Nanobody design against the AbiEi antitoxin C-terminal domain-containing protein

Target, the AbiEi antitoxin C-terminal domain-containing protein: MQKEPVKPSLSTSPEVRDSALGRLRSHLKSGHVYRREDFLSGSNAVDRHLKQLVDAGDLEKLAQGLYYSPKSSAFGRVPPKDEDLVEAFLKDENFLLLSPNGYNSLGLGTTQLYNKTVVYNHKRHGIFKLGNRSFEFRVKPRFPKKVDKEFLLVDLLNNLDSLAENKSDVLAMAEKQLNKFETAKLQKMVSTYGAGRTKKRVSSWLRAPQKAVLNAIA

Starting nanobody, numbered sequentially: QVQLVESGGGLVQAGDSLRLACAASGIILNLLAMGWFRQAPGKEREYIARIGKYGPNTYYADSVKGRYTISRDNAKNTAYLQMNSLKPEDTANYYCAASDNRYAGPSESDYDYWGQGTQVTVSS

The predicted pose of the binder on its target:
Amino acid sequence: MQKEPVKPSLSTSPEVRDSALGRLRSHLKSGHVYRREDFLSGSNAVDRHLKQLVDAGDLEKLAQGLYYSPKSSAFGRVPPKDEDLVEAFLKDENFLLLSPNGYNSLGLGTTQLYNKTVVYNHKRHGIFKLGNRSFEFRVKPRFPKKVDKEFLLVDLLNNLDSLAENKSDVLAMAEKQLNKFETAKLQKMVSTYGAGRTKKRVSSWLRAPQKAVLNAIA
Amino acid sequence: QVQLVESGGGLVQAGDSLRLACAASGIILNLLAMGWFRQAPGKEREYIARIGKYGPNTYYADSVKGRYTISRDNAKNTAYLQMNSLKPEDTANYYCAASDNRYAGPSESDYDYWGQGTQVTVSS
């Protein structure tokens, strides 16, 4: 006798629809990054429910304890935003993302392409893969709320010895191009974020006769 | 349907403490930045405290700094405002608010969800 294979899955019965799994599913927001602990208020069996949601396609696992609720556009799957990944991973809003090509945008002759986004933060140090993205986390006591060219110059100078760049060429170009930076803003960024050597360099460059001549013809 | 319900208000004397609670239903509360506002009779609503989605980033208005503590318990889907050393000028209707914008700040328009309010009255 052909038996109807209609034994309802737990997810389709009235009792299952009132279950913790059904409530978790109904609370998911498309495009959001979740931590495992985000589900503790709605489930006594969090790991089983997360596996079920992943198997059903309601979530994608990004890393241990980190999940994404998929979002689509006309061009297909929308990846999670870097800021959302980092915020969820750190459990902290206070971080600064540095573009892989950030230093090169200054036009100072740097050529190195970074293959990971750098994250200045207060909690984590090291390289972590979150979904398809790799991030290099560096613990720093302070960093600005957003990146600007004056901060990038200071950060480049702080890190120059550890970069695969021609140090003397980069330093010469930075001194030559100093007038493209706002002096007062640069002094503030150097004072706040500059290493000792960076502070000495920029102070010397700002006292140079070339800088005085440029200011006088303004 | 998203609902925030405040509780814990009441009548107290100056110097007393109260703990307000904001219970959330219809959402996973730990996805939201939480804020507390208050409104005294005849005055504009005042932004007084904020806690970030994951808890470490708090803000307090100068009028309450050092006396109020915002916290959250994501397992209970609840946010709290501990109010110590209460003064008569703290008398107000207290509102819990929530935002899925990580940059939510002092503007009421930054908050997508609001509670109905709970009254706190501090007698001298």

All structures and binding outcomes described here were predicted by computation, not measured.

1. The first mutant combined I27R in CDR1 with K53Y in CDR2. The backbone of I27 had hydrogen-bonded to target H27, while K53 had only grazed target V33, E87 and E93. Relative to the starting baseline, the pair made the nanobody a poorer predicted binder. No reliable pose emerged, so contacts could not explain the loss, and neither substitution was kept.

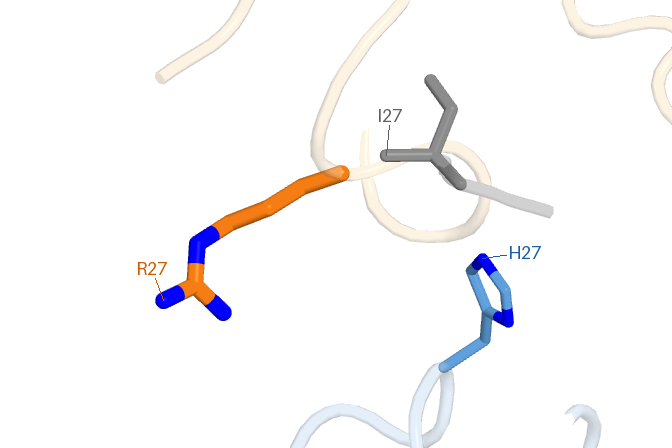
I27R beside target H27, with the old side chain gray, the new one orange and the target blue. Each close-up shows one of several predicted models, with close polar atoms joined by dashes; the text follows the consensus of the predictions, so the two can differ.

2. I27Y was paired with G55D in CDR2. I27 had offered its backbone hydrogen bond to target H27, and G55 had made no lasting contact. These substitutions greatly boosted predicted affinity, and the mutant became the baseline. In a shifted pose, Y27 lay against target R23, H27 and G42, bonding backbone to backbone with G42. D55 formed a salt bridge with target K123, although it sat near the like-charged target D92. Binder G26 gained a bond to target S41 and binder I28 reached target L24 and L28, while losses included the salt bridge from binder R50 to target E93. The aromatic ring may have seated CDR1 more snugly, but neither substitution was tested alone.

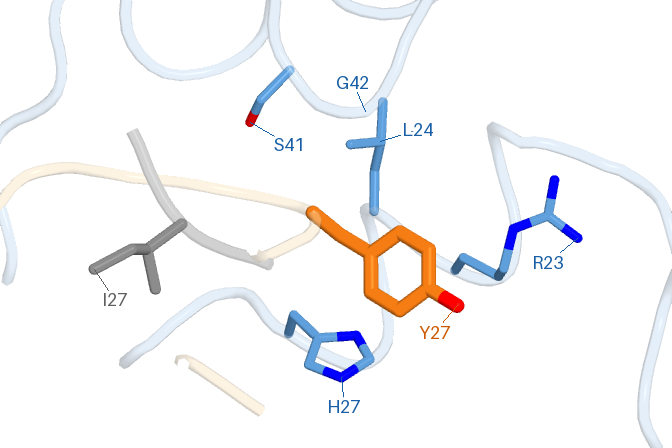
I27Y with target R23, L24, H27, S41 and G42, the old binder superposed on the new pose.

3. Y54K in CDR2 came with R102H in CDR3. Y54 had rested on target E87, K91 and D92, and R102 had lain against target E83 and E87, forming a salt bridge with the latter. The pair pushed predicted binding sharply downward and was dropped. The mutant could not be placed with confidence. Losing a broad ring, a dependable positive charge or both beside target E87 was a plausible cause.

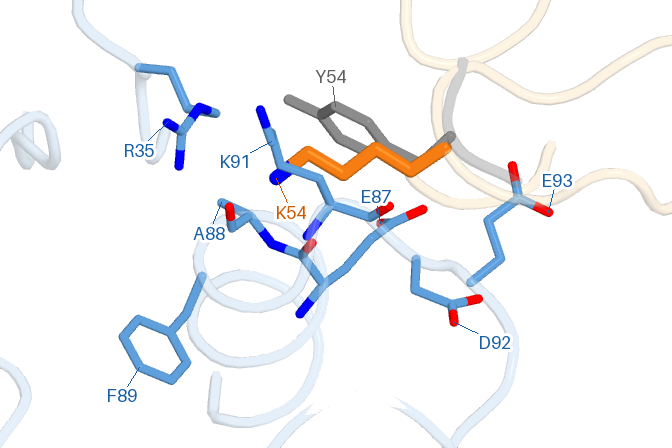
Y54K overlaid on the earlier pose, near target R35, E87, K91, D92 and E93.

4. This mutant carried I28L, L29M and Y103M. Binder I28 had nestled among target L24, H27, L28, Y34, D38 and F39. L29 had shared a backbone hydrogen bond with target D38 and touched target S41, while Y103 had brushed target E83. The prediction was a much worse binder, and the baseline stood. The pose moved, leaving the new leucine with only target L24, D38 and F39. M29 touched target D38 without the backbone bond, and M103 made no stable contact. This hydrophobic patch may prefer the shape of isoleucine, though the other substitutions could also have been responsible.

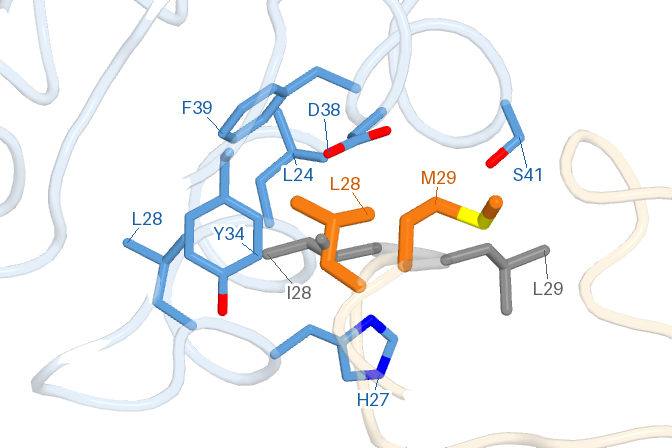
I28L and L29M among target L24, H27, L28, Y34, D38, F39 and S41.

5. Y27H, N30W and R102K were made together. Y27 had contacted target R23, H27 and G42, and R102 target E83 and E87. N30 had hydrogen-bonded to the backbone of target V33 and leaned on target Y34 and D38. The predicted outcome was a large loss of affinity, and the set was discarded. In an altered pose, the new histidine touched only target H27, W30 met target H27 and K29, and K102 formed salt bridges with target D84 and E87. Binder I28 lost target L28 and Y34, suggesting that the smaller ring at 27 or the bulky tryptophan had unseated CDR1.

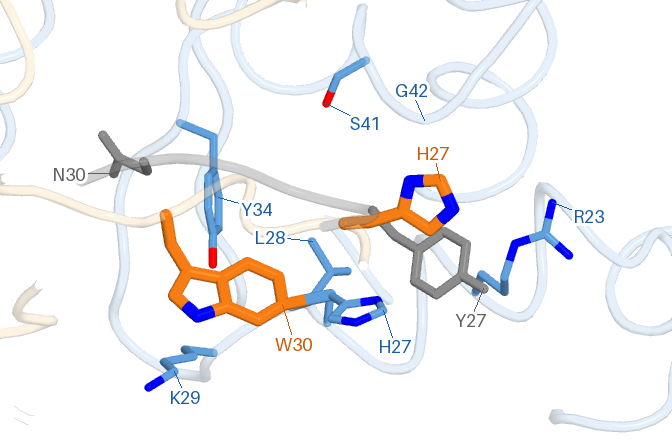
Y27H and N30W with target R23, H27, K29, Y34 and G42.

6. Y27T, I28V and R102L replaced the ring against target R23 and H27, the isoleucine in the hydrophobic patch and the arginine paired with target E87. Relative to the baseline, they made the nanobody a far poorer predicted binder and were not kept. No dependable pose was found. Smaller CDR1 side chains would probably fill less of the surface, and leucine cannot form a salt bridge, but these effects could not be separated.

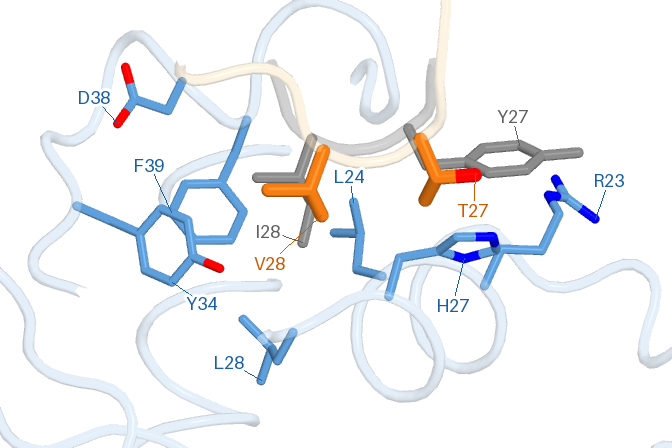
Y27T and I28V overlaid on the earlier pose, with target R23, L24, H27, L28, Y34, D38 and F39.

7. Y54F was combined with R102K. Y54 had lain on target E87, K91 and D92, and R102 on target E83 and E87. The substitutions left predicted affinity about the same, so the baseline stayed. F54 kept the tyrosine's partners and K102 formed salt bridges with target D84 and E87, although the backbone hydrogen bond from binder K53 to target E93 disappeared. The hydroxyl at 54 thus seemed dispensable, and either positive side chain appeared to serve at 102. That pointed to the CDR1 substitutions as the likelier trouble in mutant 5.

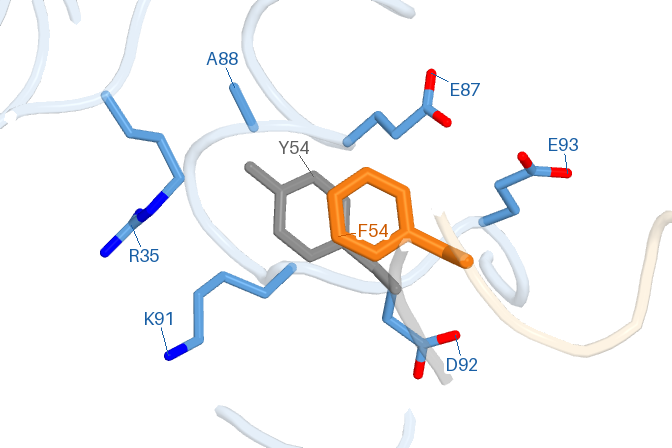
Y54F beside target R35, E87, A88, K91, D92 and E93.

8. G26D and L29F both fell in CDR1, where the backbone of G26 had bonded to target S41 and that of L29 to target D38. Together they drove predicted binding steeply downward and were set aside. The nanobody shifted, with D26 hydrogen-bonding to target H27 and F29 finding no steady partner. Binder I28 came away from target L24, L28 and Y34. The loop may have needed the flexibility of glycine at 26, or lacked room for a ring at 29.

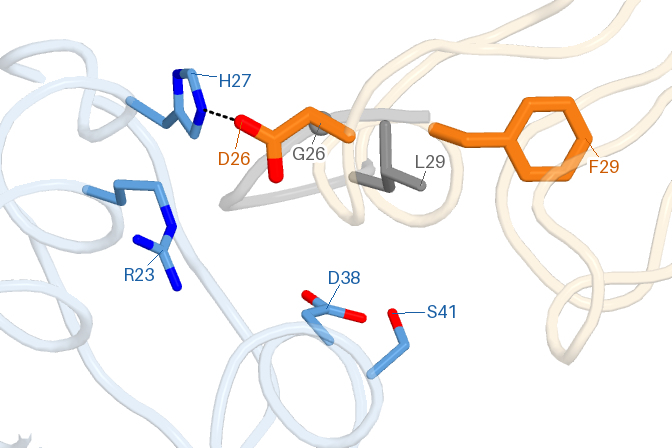
G26D and L29F with target R23, H27, D38 and S41.

9. Y54V was paired with D100T in CDR3. Y54 had covered target E87, K91 and D92, while D100 had formed a salt bridge with target K29 and touched target H32. This mutant was predicted to bind much more weakly, leaving the baseline unchanged. Its placement was too uncertain to assign contacts. Valine lacks the reach of a ring and threonine the charge of aspartate, and either difference could have mattered.

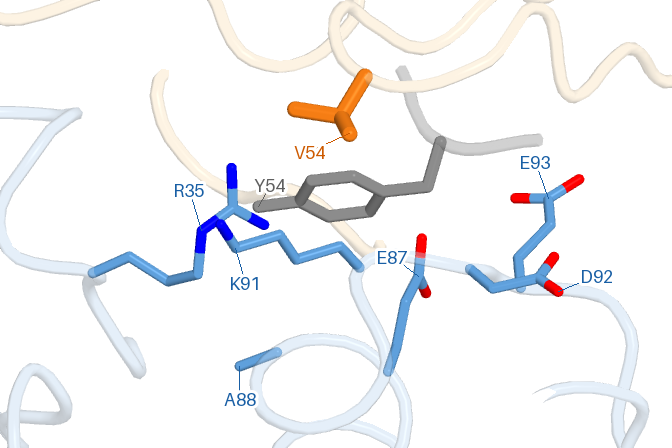
Y54V near target R35, E87, A88, K91, D92 and E93.

10. Y27R came with L32V and Y103S. Y27 had sat against target R23, H27 and G42, whereas L32 had only skimmed target E87 and E93, and Y103 target E83. The computed outcome was a large loss of affinity, and none was carried forward. In a changed pose, R27 touched target H27 and hydrogen-bonded to the backbone of target S26 and L28. V32 grazed target E87, and S103 had no stable partner. The bonds to target S41 and G42 were gone, suggesting that arginine's new contacts had drawn CDR1 out of position.

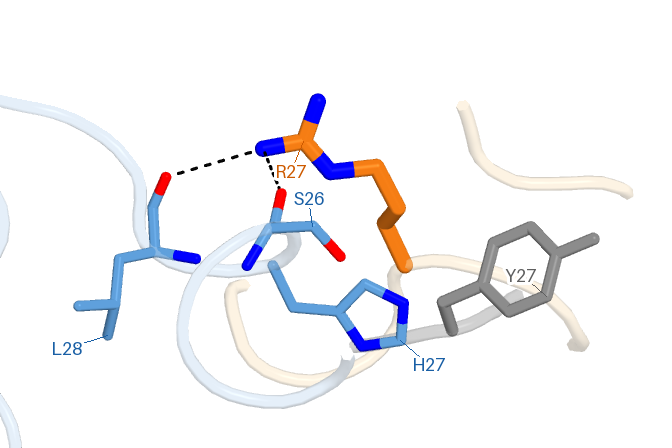
Y27R with target S26, H27 and L28, the old binder superposed on the new pose.

11. Y27E, K53D and R102N were introduced together. Y27 had contacted target R23, H27 and G42. K53 had made a salt bridge with target D38 and a backbone hydrogen bond to target E93, and R102 had paired with target E87. Compared with the baseline, which was retained, this was a far poorer predicted binder. No trustworthy pose resulted. Removing positive charges and adding negative ones probably suited this largely acidic surface badly, and the ring at 27 was lost as well.

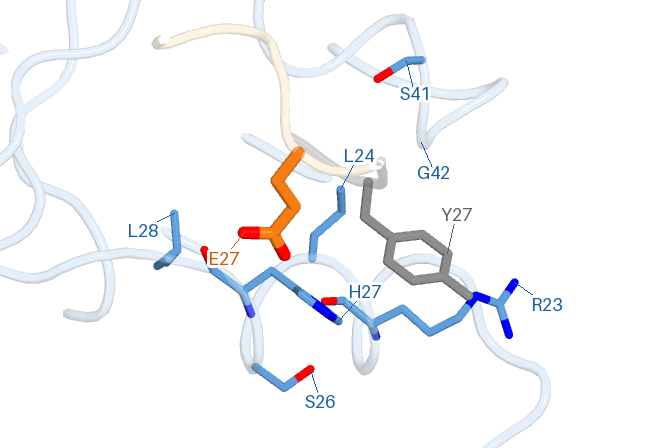
Y27E overlaid on the earlier pose, near target R23, L24, H27, S41 and G42.

12. G52H in CDR2 accompanied R102H. G52 had made only glancing contact with target E93, while R102 had engaged target E83 and E87. The substitutions severely compromised predicted affinity and were dropped. The complex was too uncertain to show new contacts. Histidine is mostly uncharged at neutral pH and may have been a poor partner for the glutamates, as in mutant 3, though a cost from G52H could not be excluded.

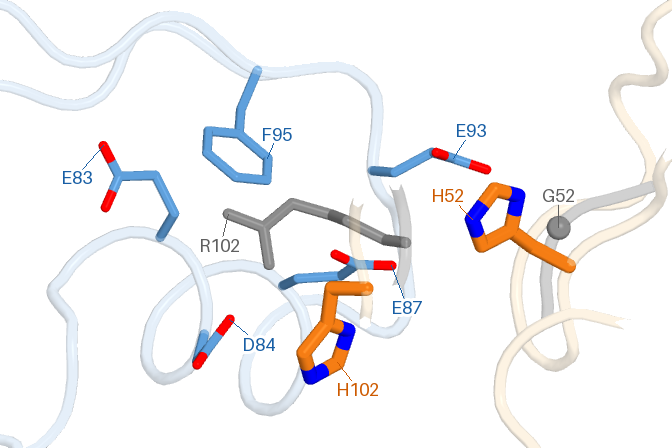
R102H and G52H with target E83, D84, E87, E93 and F95.

13. R50G, G52R and D55S all lay in CDR2. R50 and G52 had scarcely reached target E93, and D55 had paired with target K123 while pressing against target D92. The set pushed predicted binding upward and became the baseline. R52 formed a salt bridge with target E93, S55 hydrogen-bonded to target E93 and N94, and G50 made no lasting contact. The bridge to target K123 was lost, as was the backbone bond from binder K53 to target E93. A better-placed arginine and relief of the repulsion near target D92 plausibly outweighed those losses, but no single substitution could be credited.

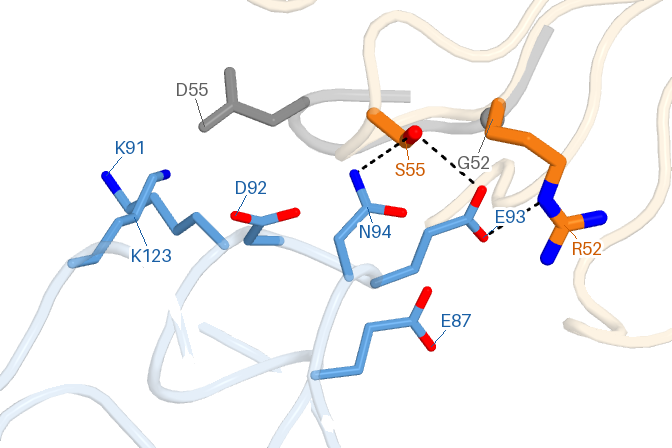
D55S and G52R with target D92, E93, N94 and K123.

14. D100E and S107G changed CDR3. D100 had touched target K29 and H32, forming a salt bridge with the lysine, and S107 had had no steady partner. The change was predicted to be roughly neutral and was not adopted. E100 kept the salt bridge but not the contact with target H32, G107 remained unengaged, and binder N57 lost its hydrogen bond to target E93. Keeping the negative charge was apparently enough at 100.

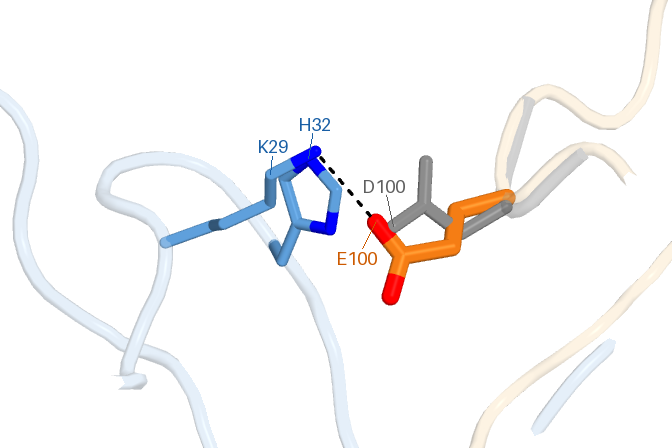
D100E beside target K29 and H32.

15. D100E was next combined with A33V in CDR1. Binder A33 had made no consistent contact, while D100 had engaged target K29 and H32. The predicted outcome was essentially no change in affinity, and the baseline held. E100 retained both partners and the salt bridge, and the new valine stayed out of the interface. Charge again seemed more important than length at 100, perhaps because the flexible target lysine could adjust.

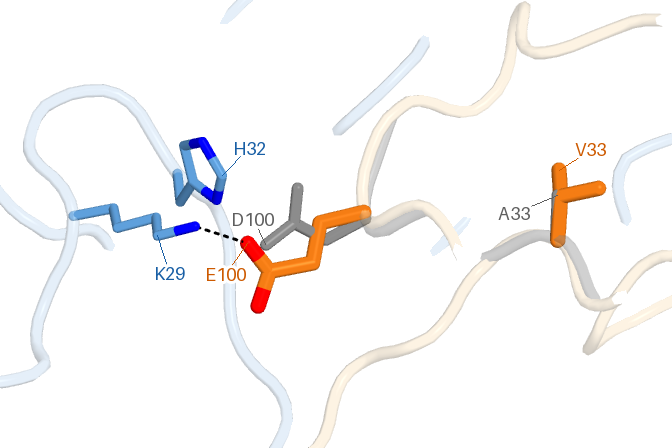
D100E and A33V with target K29 and H32.

16. N57S in CDR2 was paired with Y113H in CDR3. N57 had hydrogen-bonded to target E93, and Y113 to target K29. Relative to the baseline, the pair gave a roughly equivalent predicted binder and was not kept. S57 bonded to target E93 through both backbone and side chain, while H113 only brushed target K29. Binder S55 traded target E93 for D92, and framework residue Q1 lost its backbone bond to target H27. These polar contacts seemed able to rearrange at little net cost.

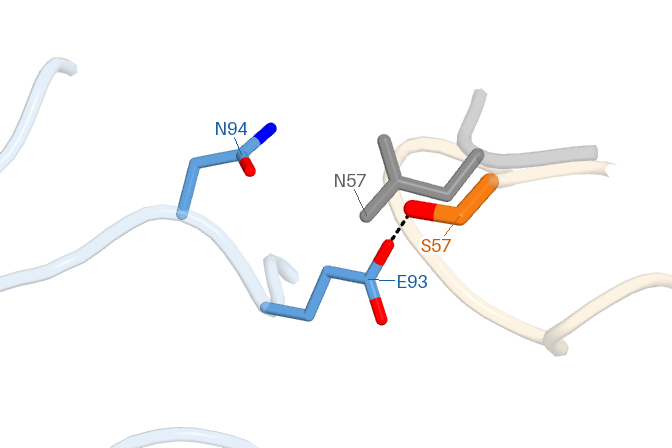
N57S beside target E93 and N94.

The best design overall was mutant 13, which differed from the start by I27Y, R50G, G52R and G55S. It was predicted to bind far better than the starting nanobody, and its interface was modelled with confidence.

Final nanobody: QVQLVESGGGLVQAGDSLRLACAASGYILNLLAMGWFRQAPGKEREYIAGIRKYSPNTYYADSVKGRYTISRDNAKNTAYLQMNSLKPEDTANYYCAASDNRYAGPSESDYDYWGQGTQVTVSS

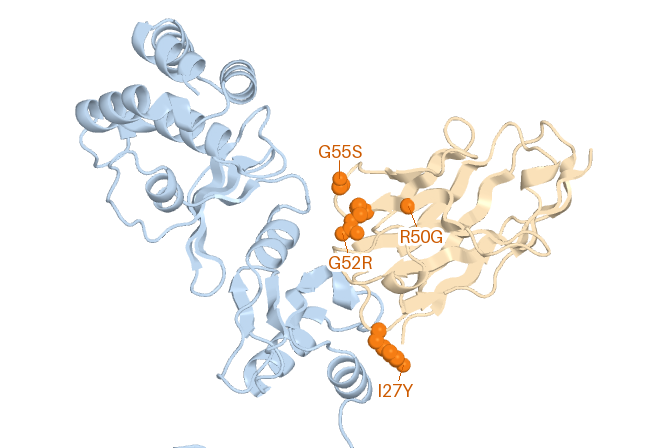
The whole final complex, with the target pale blue, the binder pale orange and the side chains that differ from the start as orange spheres.

The predictions favored a closely fitted CDR1, with tyrosine at 27 against target R23, H27 and G42, and isoleucine at 28 in the patch around target L24, L28, Y34 and F39. Binder G26, L29 and N30 secured the loop through hydrogen bonds to target S41, D38 and V33, respectively. Once that arrangement had formed, every mutant that altered positions 26 to 30 fared far worse, although each carried more than one substitution.

Across the acidic part of the target, the predictions favored positive binder residues: R52 facing target E93, K53 facing target D38, and arginine or lysine at 102 facing target E87. They also favored tyrosine or phenylalanine at 54, and aspartate or glutamate at 100 opposite target K29. Small, neutral hydrogen-bonding residues suited 55 and 57, and the substitutions tried at 33, 107 and 113 were tolerated. With the caution that every mutant combined changes, the predictions argued against reshaping the contacting stretch of CDR1, removing the ring at 54, reversing the charge at 53, or neutralizing 100 or 102.